The target, a bacterial Hpt domain-containing protein: MQLPDDPVLRELLPEFLQTWQHDAVRILEAAQSHNEAELYRLGHTLKGTCLQFGLTELAELGIQLMECARTRAWDEVASLYEQILSGFRAVEQLLRNSAEKH

The starting binder, a nanobody: EVQLVESGGGLVQPGGSLRLSCAASGYTSGIRAMGWYRQAPGKGREFVAAIFRDGRLLYADSVKGRFTISRDNSKNTVYLQMNSLRAEDTAVYYCAAVVLLRGFLWYWGQGTQVTVSS

Backbone model:
Amino acid sequence: MQLPDDPVLRELLPEFLQTWQHDAVRILEAAQSHNEAELYRLGHTLKGTCLQFGLTELAELGIQLMECARTRAWDEVASLYEQILSGFRAVEQLLRNSAEKH
Amino acid sequence: EVQLVESGGGLVQPGGSLRLSCAASGYTSGIRAMGWYRQAPGKGREFVAAIFRDGRLLYADSVKGRFTISRDNSKNTVYLQMNSLRAEDTAVYYCAAVVLLRGFLWYWGQGTQVTVSS
Repeated sequence: MQLPDDPVLRELLPEFLQTWQHDAVRILEAAQSHNEAELYRLGHTLKGTCLQFGLTELAELGIQLMECARTRAWDEVASLYEQILSGFRAVEQLLRNSAEKH
Repeated sequence: EVQLVESGGGLVQPGGSLRLSCAASGYTSGIRAMGWYRQAPGKGREFVAAIFRDGRLLYADSVKGRFTISRDNSKNTVYLQMNSLRAEDTAVYYCAAVVLLRGFLWYWGQGTQVTVSS
């Protein structure tokens, strides 16, 4: 997992992470309510936004959410959700390490 | 959807000054950052300066102390004051905006040529 090289993206990354910390629980909610359309939308959004930041591992998890929605694999979503949270925590740690070095 | 229009480029002698402008229109309430990138012939596009919605400023090392970015929120316009220009500043300068809409989207202007030459 690497931070984006573009200085503007690096400065915006904390806001992006904060947005997903707030919204990530909607992944579980969509799975619990069997909301195929919403789970697919969340996966698609995760994929697209993470690719713009160069967070390719997180983007792959977005693809897997889309597949879970498409195949109605509701039981698999909780594991993906935990992997997504772990991925965001890893990015936060990289940002803290970067800020300490200046 | 955001549209960006640059102006202010031109030919200037070394040591001279130019002021670039970038006017934004459309969905401007979603803009989180605006700034300038430049591309010299045969090179990749490089970051120059940015101003964030909260007022923070960011500059490339190569332009610190010579260039100043500013913003007029009433006109949705960002300016780049370029002083002490050098031949290596010659490039096409592009205005960029980063918009928060389901993620961060980049919008680019058409570019304006800056040429620093005797």

The site is mostly helical. The target offers nonpolar surface at Pro7, Val8, Leu9, Leu12 and Phe53, along with acidic Asp6, Glu11 and Glu15. The nanobody meets it with all three CDR loops and framework residues Tyr37 and Phe47. Numbering is sequential along each chain and follows no antibody scheme.

All structures and binding effects here come from computation rather than measurement. Each step mutates the incumbent, the best binder so far, and only an improvement replaces it.

Problem: In which direction does Arg32→Tyr + Leu58→Gln shift predicted affinity?

Solution: Downward; affinity likely drops. In CDR1, Arg32 gives up a salt bridge to target Glu15, and the tyrosine rests against target Leu12 instead. In CDR2, Gln58 keeps the contact with target Pro7. The lost charge pair is a plausible cause, though the mutations are not separated.

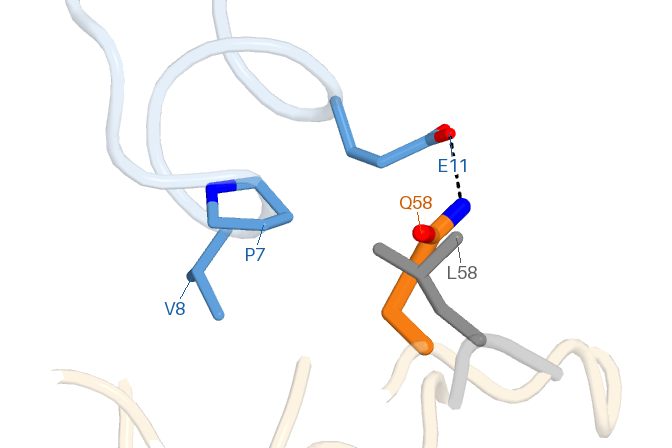
Leu58→Gln beside target Pro7, Val8 and Glu11, with the old side chain gray, the new one orange and target residues blue. In every panel, a dashed line is a polar contact in that particular model; the text goes by what most predictions agree on, which may be fewer bonds.

Problem: Does Phe52→Tyr + Leu105→Ser damage the interface?

Solution: Yes, binding likely suffers. Either ring at CDR2 position 52 lies against target Val8, Glu11 and Leu12, and CDR3 position 105 still only grazes target Gln52. These similar contacts leave the decline unexplained.

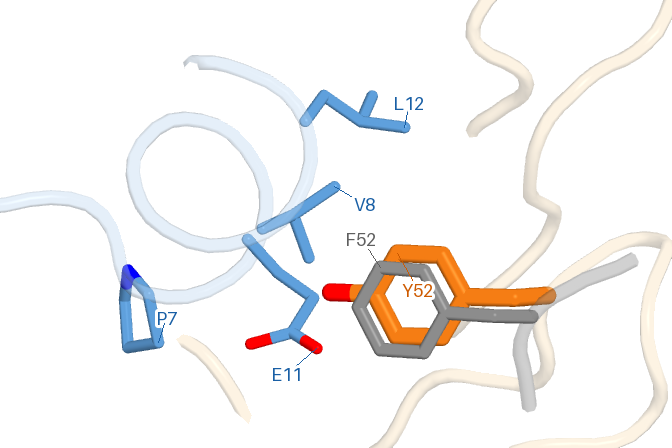
Phe52→Tyr with target Pro7, Val8, Glu11 and Leu12.

Problem: True or false: Arg56→Leu + Arg102→Tyr costs some predicted binding.

Solution: False; binding is likely retained. In CDR2, Leu56 still leans on target Glu11 without arginine's salt bridge, which suggests that this bridge is dispensable. In CDR3, Tyr102 skims the surface around target Thr45 and Thr49, much as the arginine does.

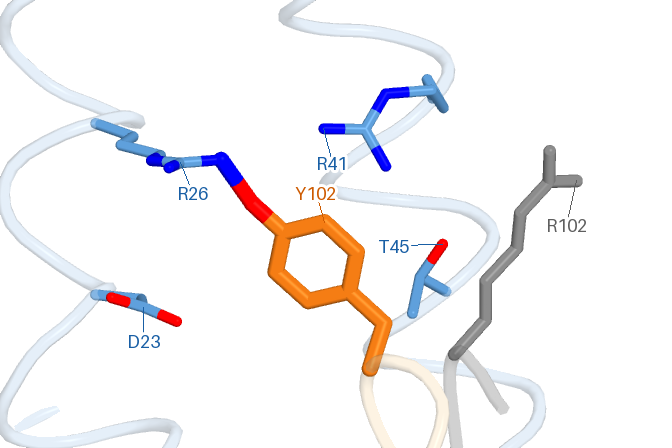
Arg102→Tyr with target Asp23, Arg26, Arg41 and Thr45.

Problem: Might Ala50→Glu + Leu58→Ile + Leu105→Met be expected to weaken binding?

Solution: Yes, far poorer binding is expected. The variant cannot be placed reliably on the target, so its contacts are unknown. Ala50 in CDR2 sits near target Val8, where a larger, charged side chain could fit badly, but any of the three mutations may contribute.

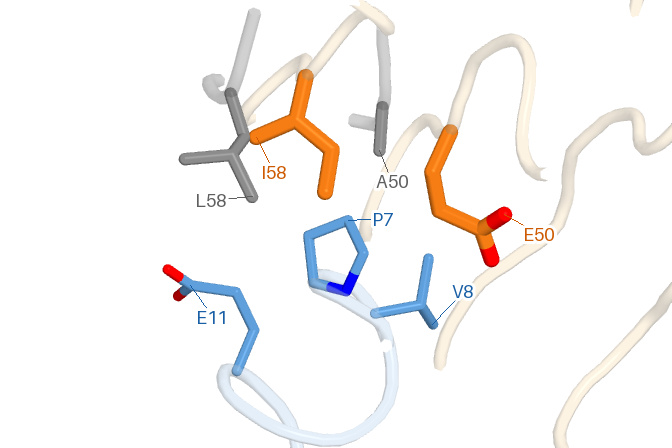
Leu58→Ile and Ala50→Glu with target Pro7, Val8 and Glu11.

Problem: Is Arg32→Asn + Arg102→Tyr + Phe104→Ile an improvement or a regression from the incumbent?

Solution: Neither; predicted binding is on par. Asn32 loses the salt bridge to target Glu15, and Tyr102 stays peripheral. In CDR3, Ile104 preserves the backbone hydrogen bond to target Gln52 and the contact with Phe53, while trading target Leu12 for Leu9. Binder Leu100 now covers Leu12, perhaps offsetting the losses.

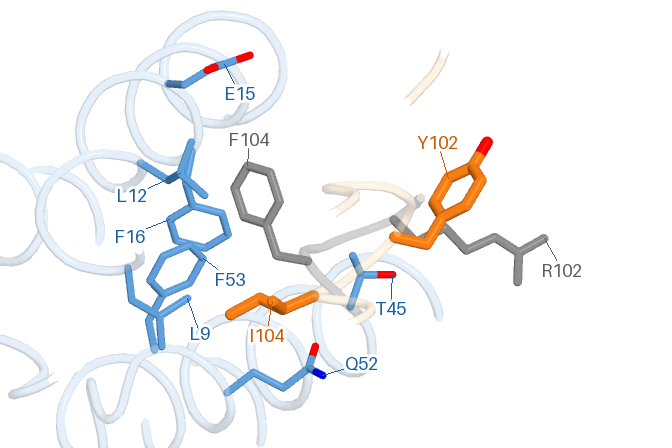
Phe104→Ile and Arg102→Tyr with target residues including Leu9, Leu12, Gln52 and Phe53.

Problem: Predict which way Leu100→Tyr + Leu105→Gly moves affinity.

Solution: Upward; affinity likely rises, and this variant becomes the incumbent. Where Leu100 in CDR3 only brushes target Glu15, tyrosine hydrogen-bonds to it and sets its ring against target Leu12, Phe16 and Phe53. Gly105 takes over the backbone hydrogen bond to target Gln52 from binder Phe104, which moves toward target His44. Glycine's flexibility may allow this rearrangement, but neither mutation can be credited alone.

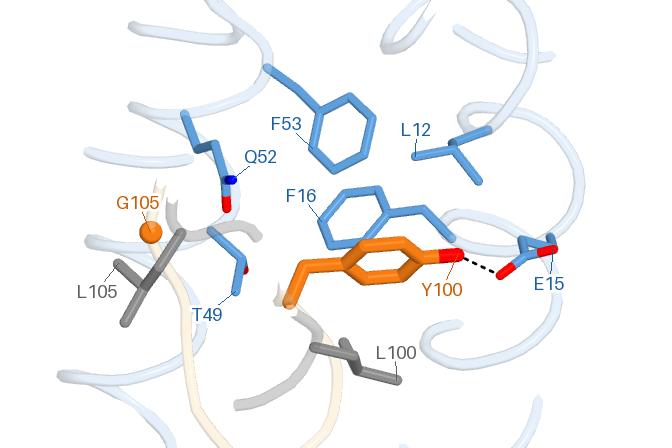
Leu100→Tyr and Leu105→Gly near target Leu12, Glu15, Phe16, Gln52 and Phe53, with the old binder laid onto the new pose.

Problem: Can you tell whether Trp106→His harms the interface?

Solution: Binding likely holds. Trp106 in CDR3 spans target Asp6, Val8 and Leu9, whereas the smaller histidine keeps only Leu9. The full bulk of tryptophan therefore seems unnecessary.

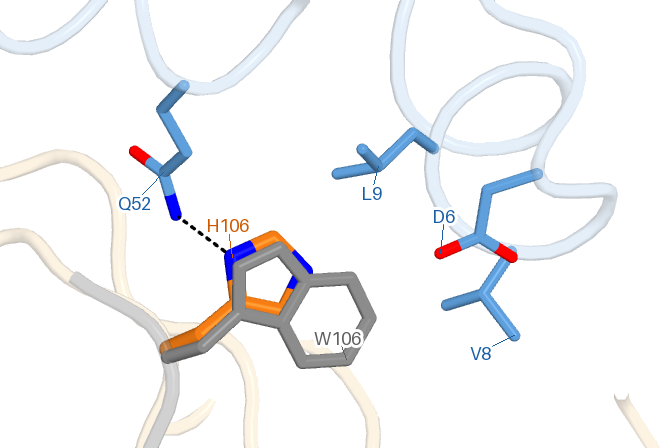
Trp106→His with target Asp6, Val8, Leu9 and Gln52.

Problem: True or false: Phe104→Trp reduces predicted binding.

Solution: True, some binding is likely lost. Phe104 lies against target His44, Gly48 and Thr49. Tryptophan keeps Thr49, reaches target Glu15, Phe16 and Phe53, and hydrogen-bonds to Thr19. Meanwhile binder Tyr100 loses target Leu12 and Glu15, including its hydrogen bond, so the two rings appear to compete for one patch.

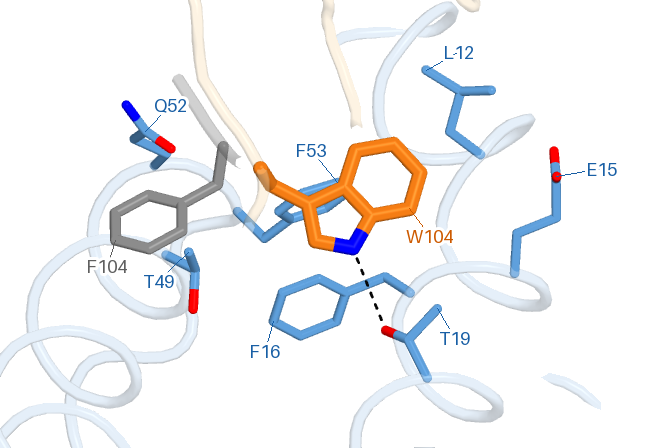
Phe104→Trp near target Glu15, Phe16, Thr19, Thr49 and Phe53, with the old binder laid onto the new pose.

Problem: Might the Phe52→Tyr variant be expected to bind more poorly?

Solution: Yes, much poorer binding is expected. Phenylalanine covers target Val8, Glu11 and Leu12, while the tyrosine variant yields no trustworthy pose. Both steps with this mutation fare badly, suggesting that a hydroxyl is costly to bury in this largely nonpolar spot.

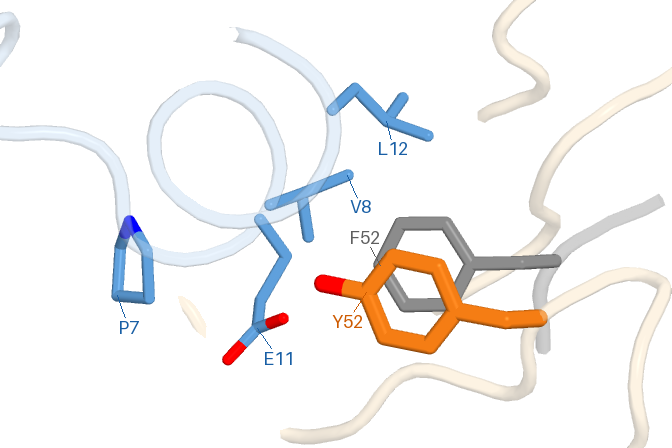
Phe52→Tyr beside target Pro7, Val8, Glu11 and Leu12.

Problem: For binding, is Leu101→Ile an improvement or a regression?

Solution: Neither; it is predicted to perform on par. Leu101 in CDR3 rests on target Thr19, which the differently branched isoleucine hardly reaches. That contact seems to contribute little.

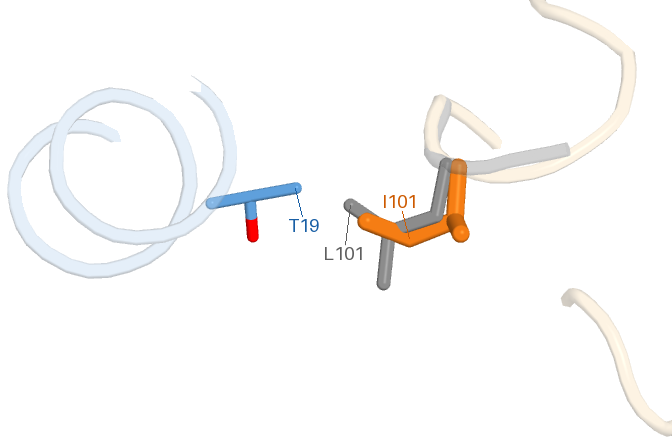
Leu101→Ile with target Thr19.

Problem: Predict the direction in which Arg32→Tyr alone shifts affinity.

Solution: Downward; affinity likely drops. Tyrosine keeps the contact with target Leu12 but cannot form arginine's salt bridge to Glu15. Binder Tyr100 also loses its hold on both residues, so the cost may combine a missing charge with a disturbed neighbor.

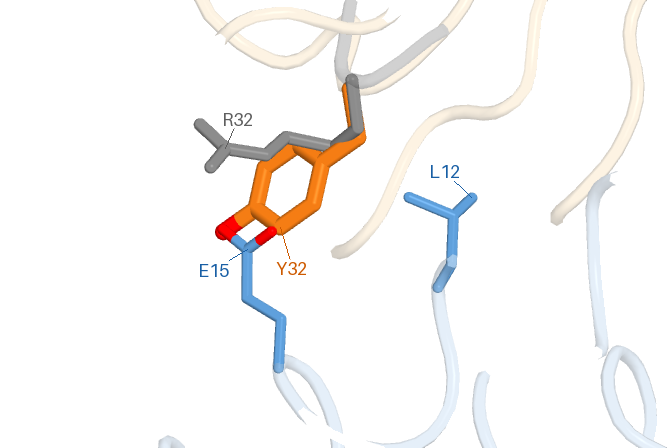
Arg32→Tyr with target Leu12 and Glu15.

Problem: Does Arg32→Asn + Ala33→Gly + Tyr100→Phe damage the interface?

Solution: No, binding likely holds. Asn32 stays against target Leu12 and replaces the Glu15 salt bridge with a hydrogen bond, so a neutral polar partner may suffice. Gly33 gives up only faint contacts. Phe100 lacks tyrosine's hydrogen bond but covers the same target residues, Leu12, Glu15, Phe16 and Phe53.

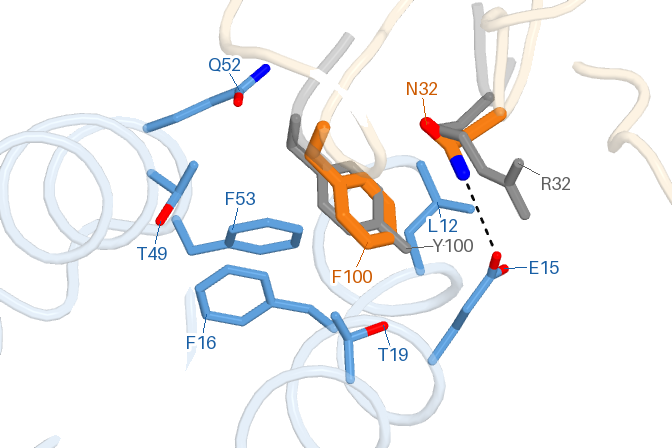
Tyr100→Phe and Arg32→Asn with target residues including Leu12, Glu15, Phe16 and Phe53.

Problem: True or false: Arg56→Thr + Gly105→Arg + Trp106→Tyr sacrifices predicted binding.

Solution: True, and the predicted loss is large. The short Thr56 loses the salt bridge to target Glu11 and scarcely reaches it. Arg105 cedes the backbone bond with target Gln52 to binder Phe104. Tyr106 hydrogen-bonds to target Asp6 and keeps Leu9 but leaves Val8. Binder Tyr100 also loses its bond to target Glu15, so no single cause stands out.

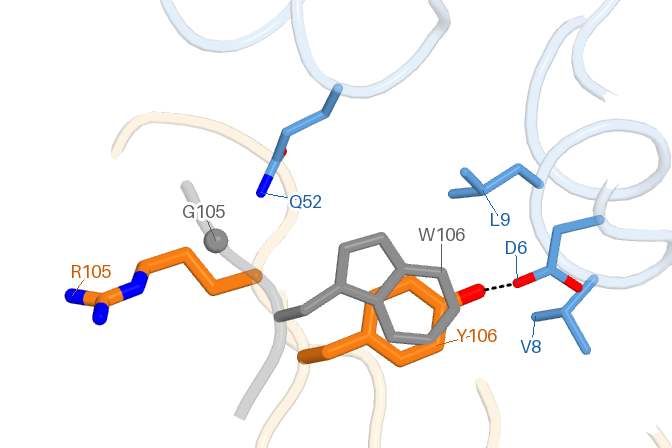
Trp106→Tyr and Gly105→Arg with target Asp6, Val8, Leu9 and Gln52.

Problem: Should the Ala33→Asp variant be expected to bind less well?

Solution: Yes, far poorer binding is expected. Ala33 in CDR1 sits at the edge of target Val8 and Leu12. With aspartate the pose shifts, and binder Arg32 leaves target Leu12 while binder Tyr100 loses its bond to target Glu15. A negative charge probably suits neither this nonpolar patch nor the acidic residues around it.

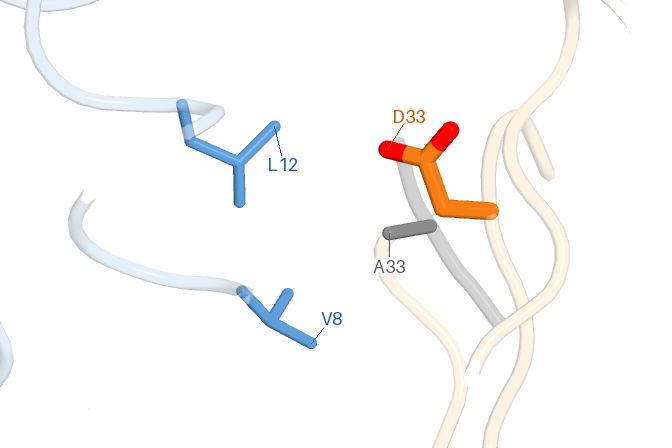
Ala33→Asp with target Val8 and Leu12.

Problem: Does Leu101→Val + Phe104→Ile + Gly105→Leu improve on the incumbent or fall behind it?

Solution: Neither; predicted binding is comparable. Val101 leaves target Thr19, and Leu105 loses the backbone bond to target Gln52. Ile104 picks up that bond and settles against target Leu9 and Phe53, which may make up for reduced contact with target Leu12.

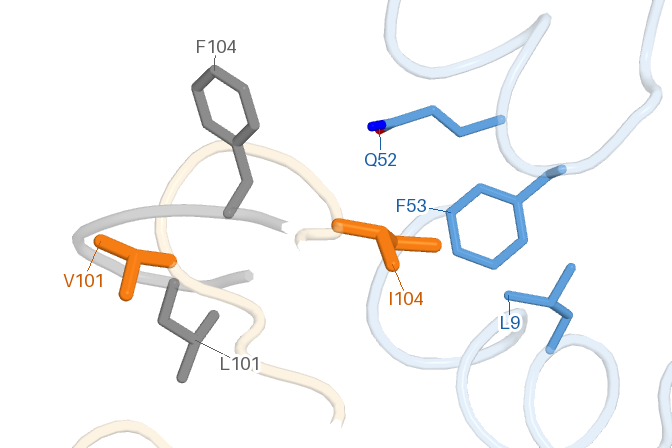
Phe104→Ile and Leu101→Val with target Leu9, Gln52 and Phe53, the old binder laid onto the new pose.

Problem: Which way does Tyr100→Asp + Gly103→Ser move predicted affinity?

Solution: Neither direction; affinity is likely about unchanged. Asp100 keeps none of tyrosine's contacts, and Ser103 in CDR3 only grazes target Thr49. The loop may compensate, as binder Leu101 meets target Glu15 and binder Phe104 meets target Leu9 and Gln52. A ring at position 100 thus seems replaceable.

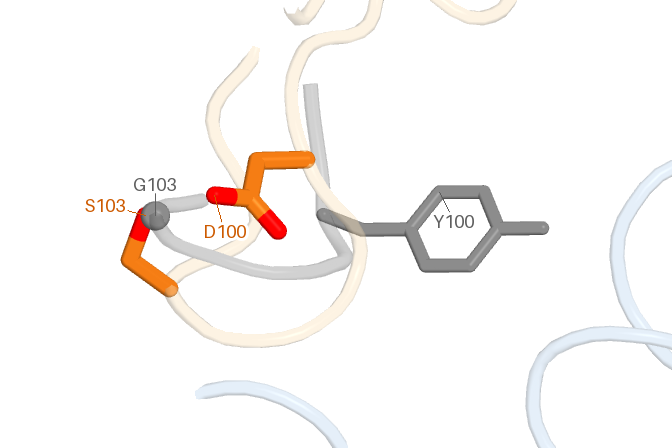
Tyr100→Asp and Gly103→Ser, with the old binder laid onto the new pose and no target residue close enough to draw.

Problem: Can you tell whether Arg56→Lys + Gly103→Thr + Phe104→Trp damages the interface?

Solution: It likely benefits binding, and all three mutations join the incumbent. Lys56 preserves the salt bridge to target Glu11, and Thr103 lightly meets target Thr45 and Thr49. Trp104 spreads across target Glu15, Phe16, Thr19, Thr49 and Phe53 and hydrogen-bonds to Thr19. Binder Tyr100 shifts from target Leu12 and Glu15 to Thr19. Tryptophan alone fares worse with nearly the same contacts, so its companions apparently matter, though the contacts do not show how.

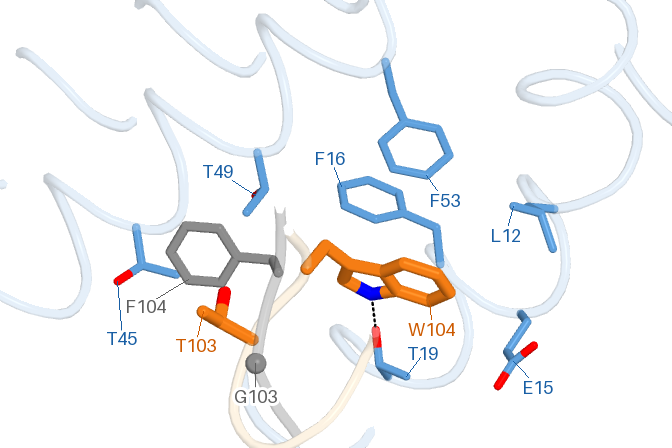
Phe104→Trp and Gly103→Thr near target Phe16, Thr19, Thr45, Thr49 and Phe53, with the old binder laid onto the new pose.

Problem: True or false: Val98→Ala + Tyr100→Gly costs predicted binding.

Solution: True, binding likely weakens. Shortening these CDR3 side chains loosens the contact of position 98 with target Leu12 and removes that of position 100 with target Thr19. Binder Trp104 also loses its hydrogen bond to Thr19, suggesting that one or both help position it.

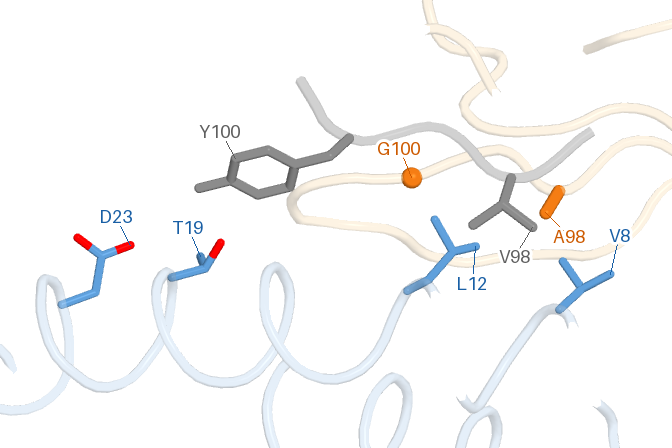
Val98→Ala and Tyr100→Gly with target Val8, Leu12, Thr19 and Asp23.

Problem: Might the Trp106→Ile variant be expected to bind more poorly?

Solution: No; it should bind better, and it becomes the incumbent. Isoleucine touches target Leu9 and Gln52, just as tryptophan does in the preceding incumbent. A compact nonpolar side chain may fit more easily here, but no new contact explains the gain.

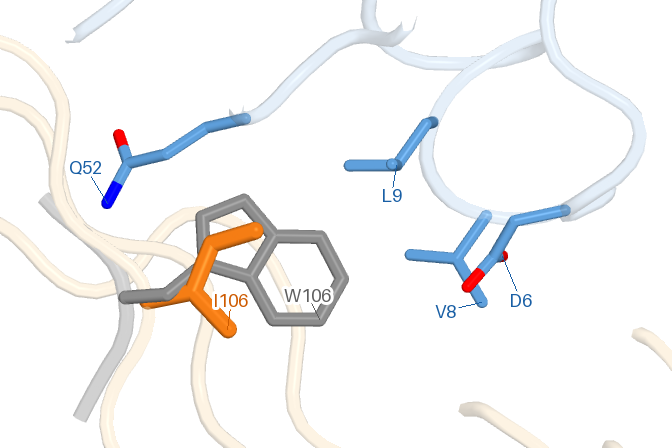
Trp106→Ile with target Asp6, Val8, Leu9 and Gln52.

The best design overall carries Arg56→Lys + Leu100→Tyr + Gly103→Thr + Phe104→Trp + Leu105→Gly + Trp106→Ile. Its interface is modelled with confidence, and it is predicted to bind far better than the starting binder.

Its sequence: EVQLVESGGGLVQPGGSLRLSCAASGYTSGIRAMGWYRQAPGKGREFVAAIFRDGKLLYADSVKGRFTISRDNSKNTVYLQMNSLRAEDTAVYYCAAVVYLRTWGIYWGQGTQVTVSS

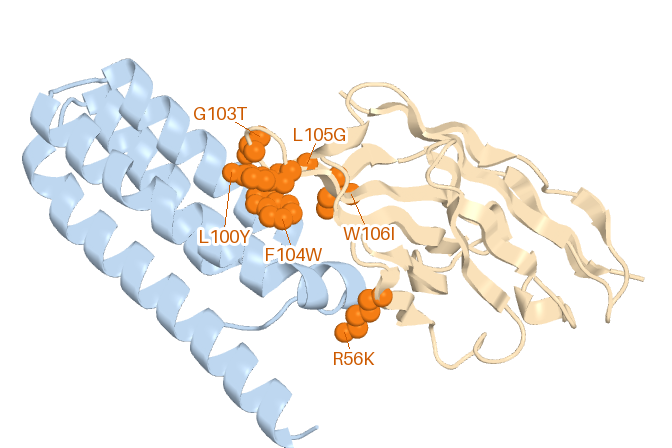
The final complex, with the target pale blue, the binder pale orange and side chains that differ from the start as orange spheres.

The predictions favor a binder that covers target Pro7, Val8, Leu9 and Leu12 with nonpolar side chains, here Phe47, Phe52, Leu58, Val98 and Ile106. They also favor polar partners for the target's acids: binder Tyr37 for Asp6, Lys56 for Glu11 and Arg32 for Glu15. Positive charge appears optional, since binder Asn32 and Leu56 are each tolerated alongside other mutations.

In CDR3, they favor an aromatic ring against target Phe16 and Phe53, chosen together with its neighbors. Binder Trp104 fills that role, with Tyr100 beside it on target Thr19, but it is favored only when introduced with Lys56 and Thr103. The predictions argue against tyrosine at binder positions 32 and 52, an acidic residue at 33 and possibly 50, and trimming 98 and 100 together.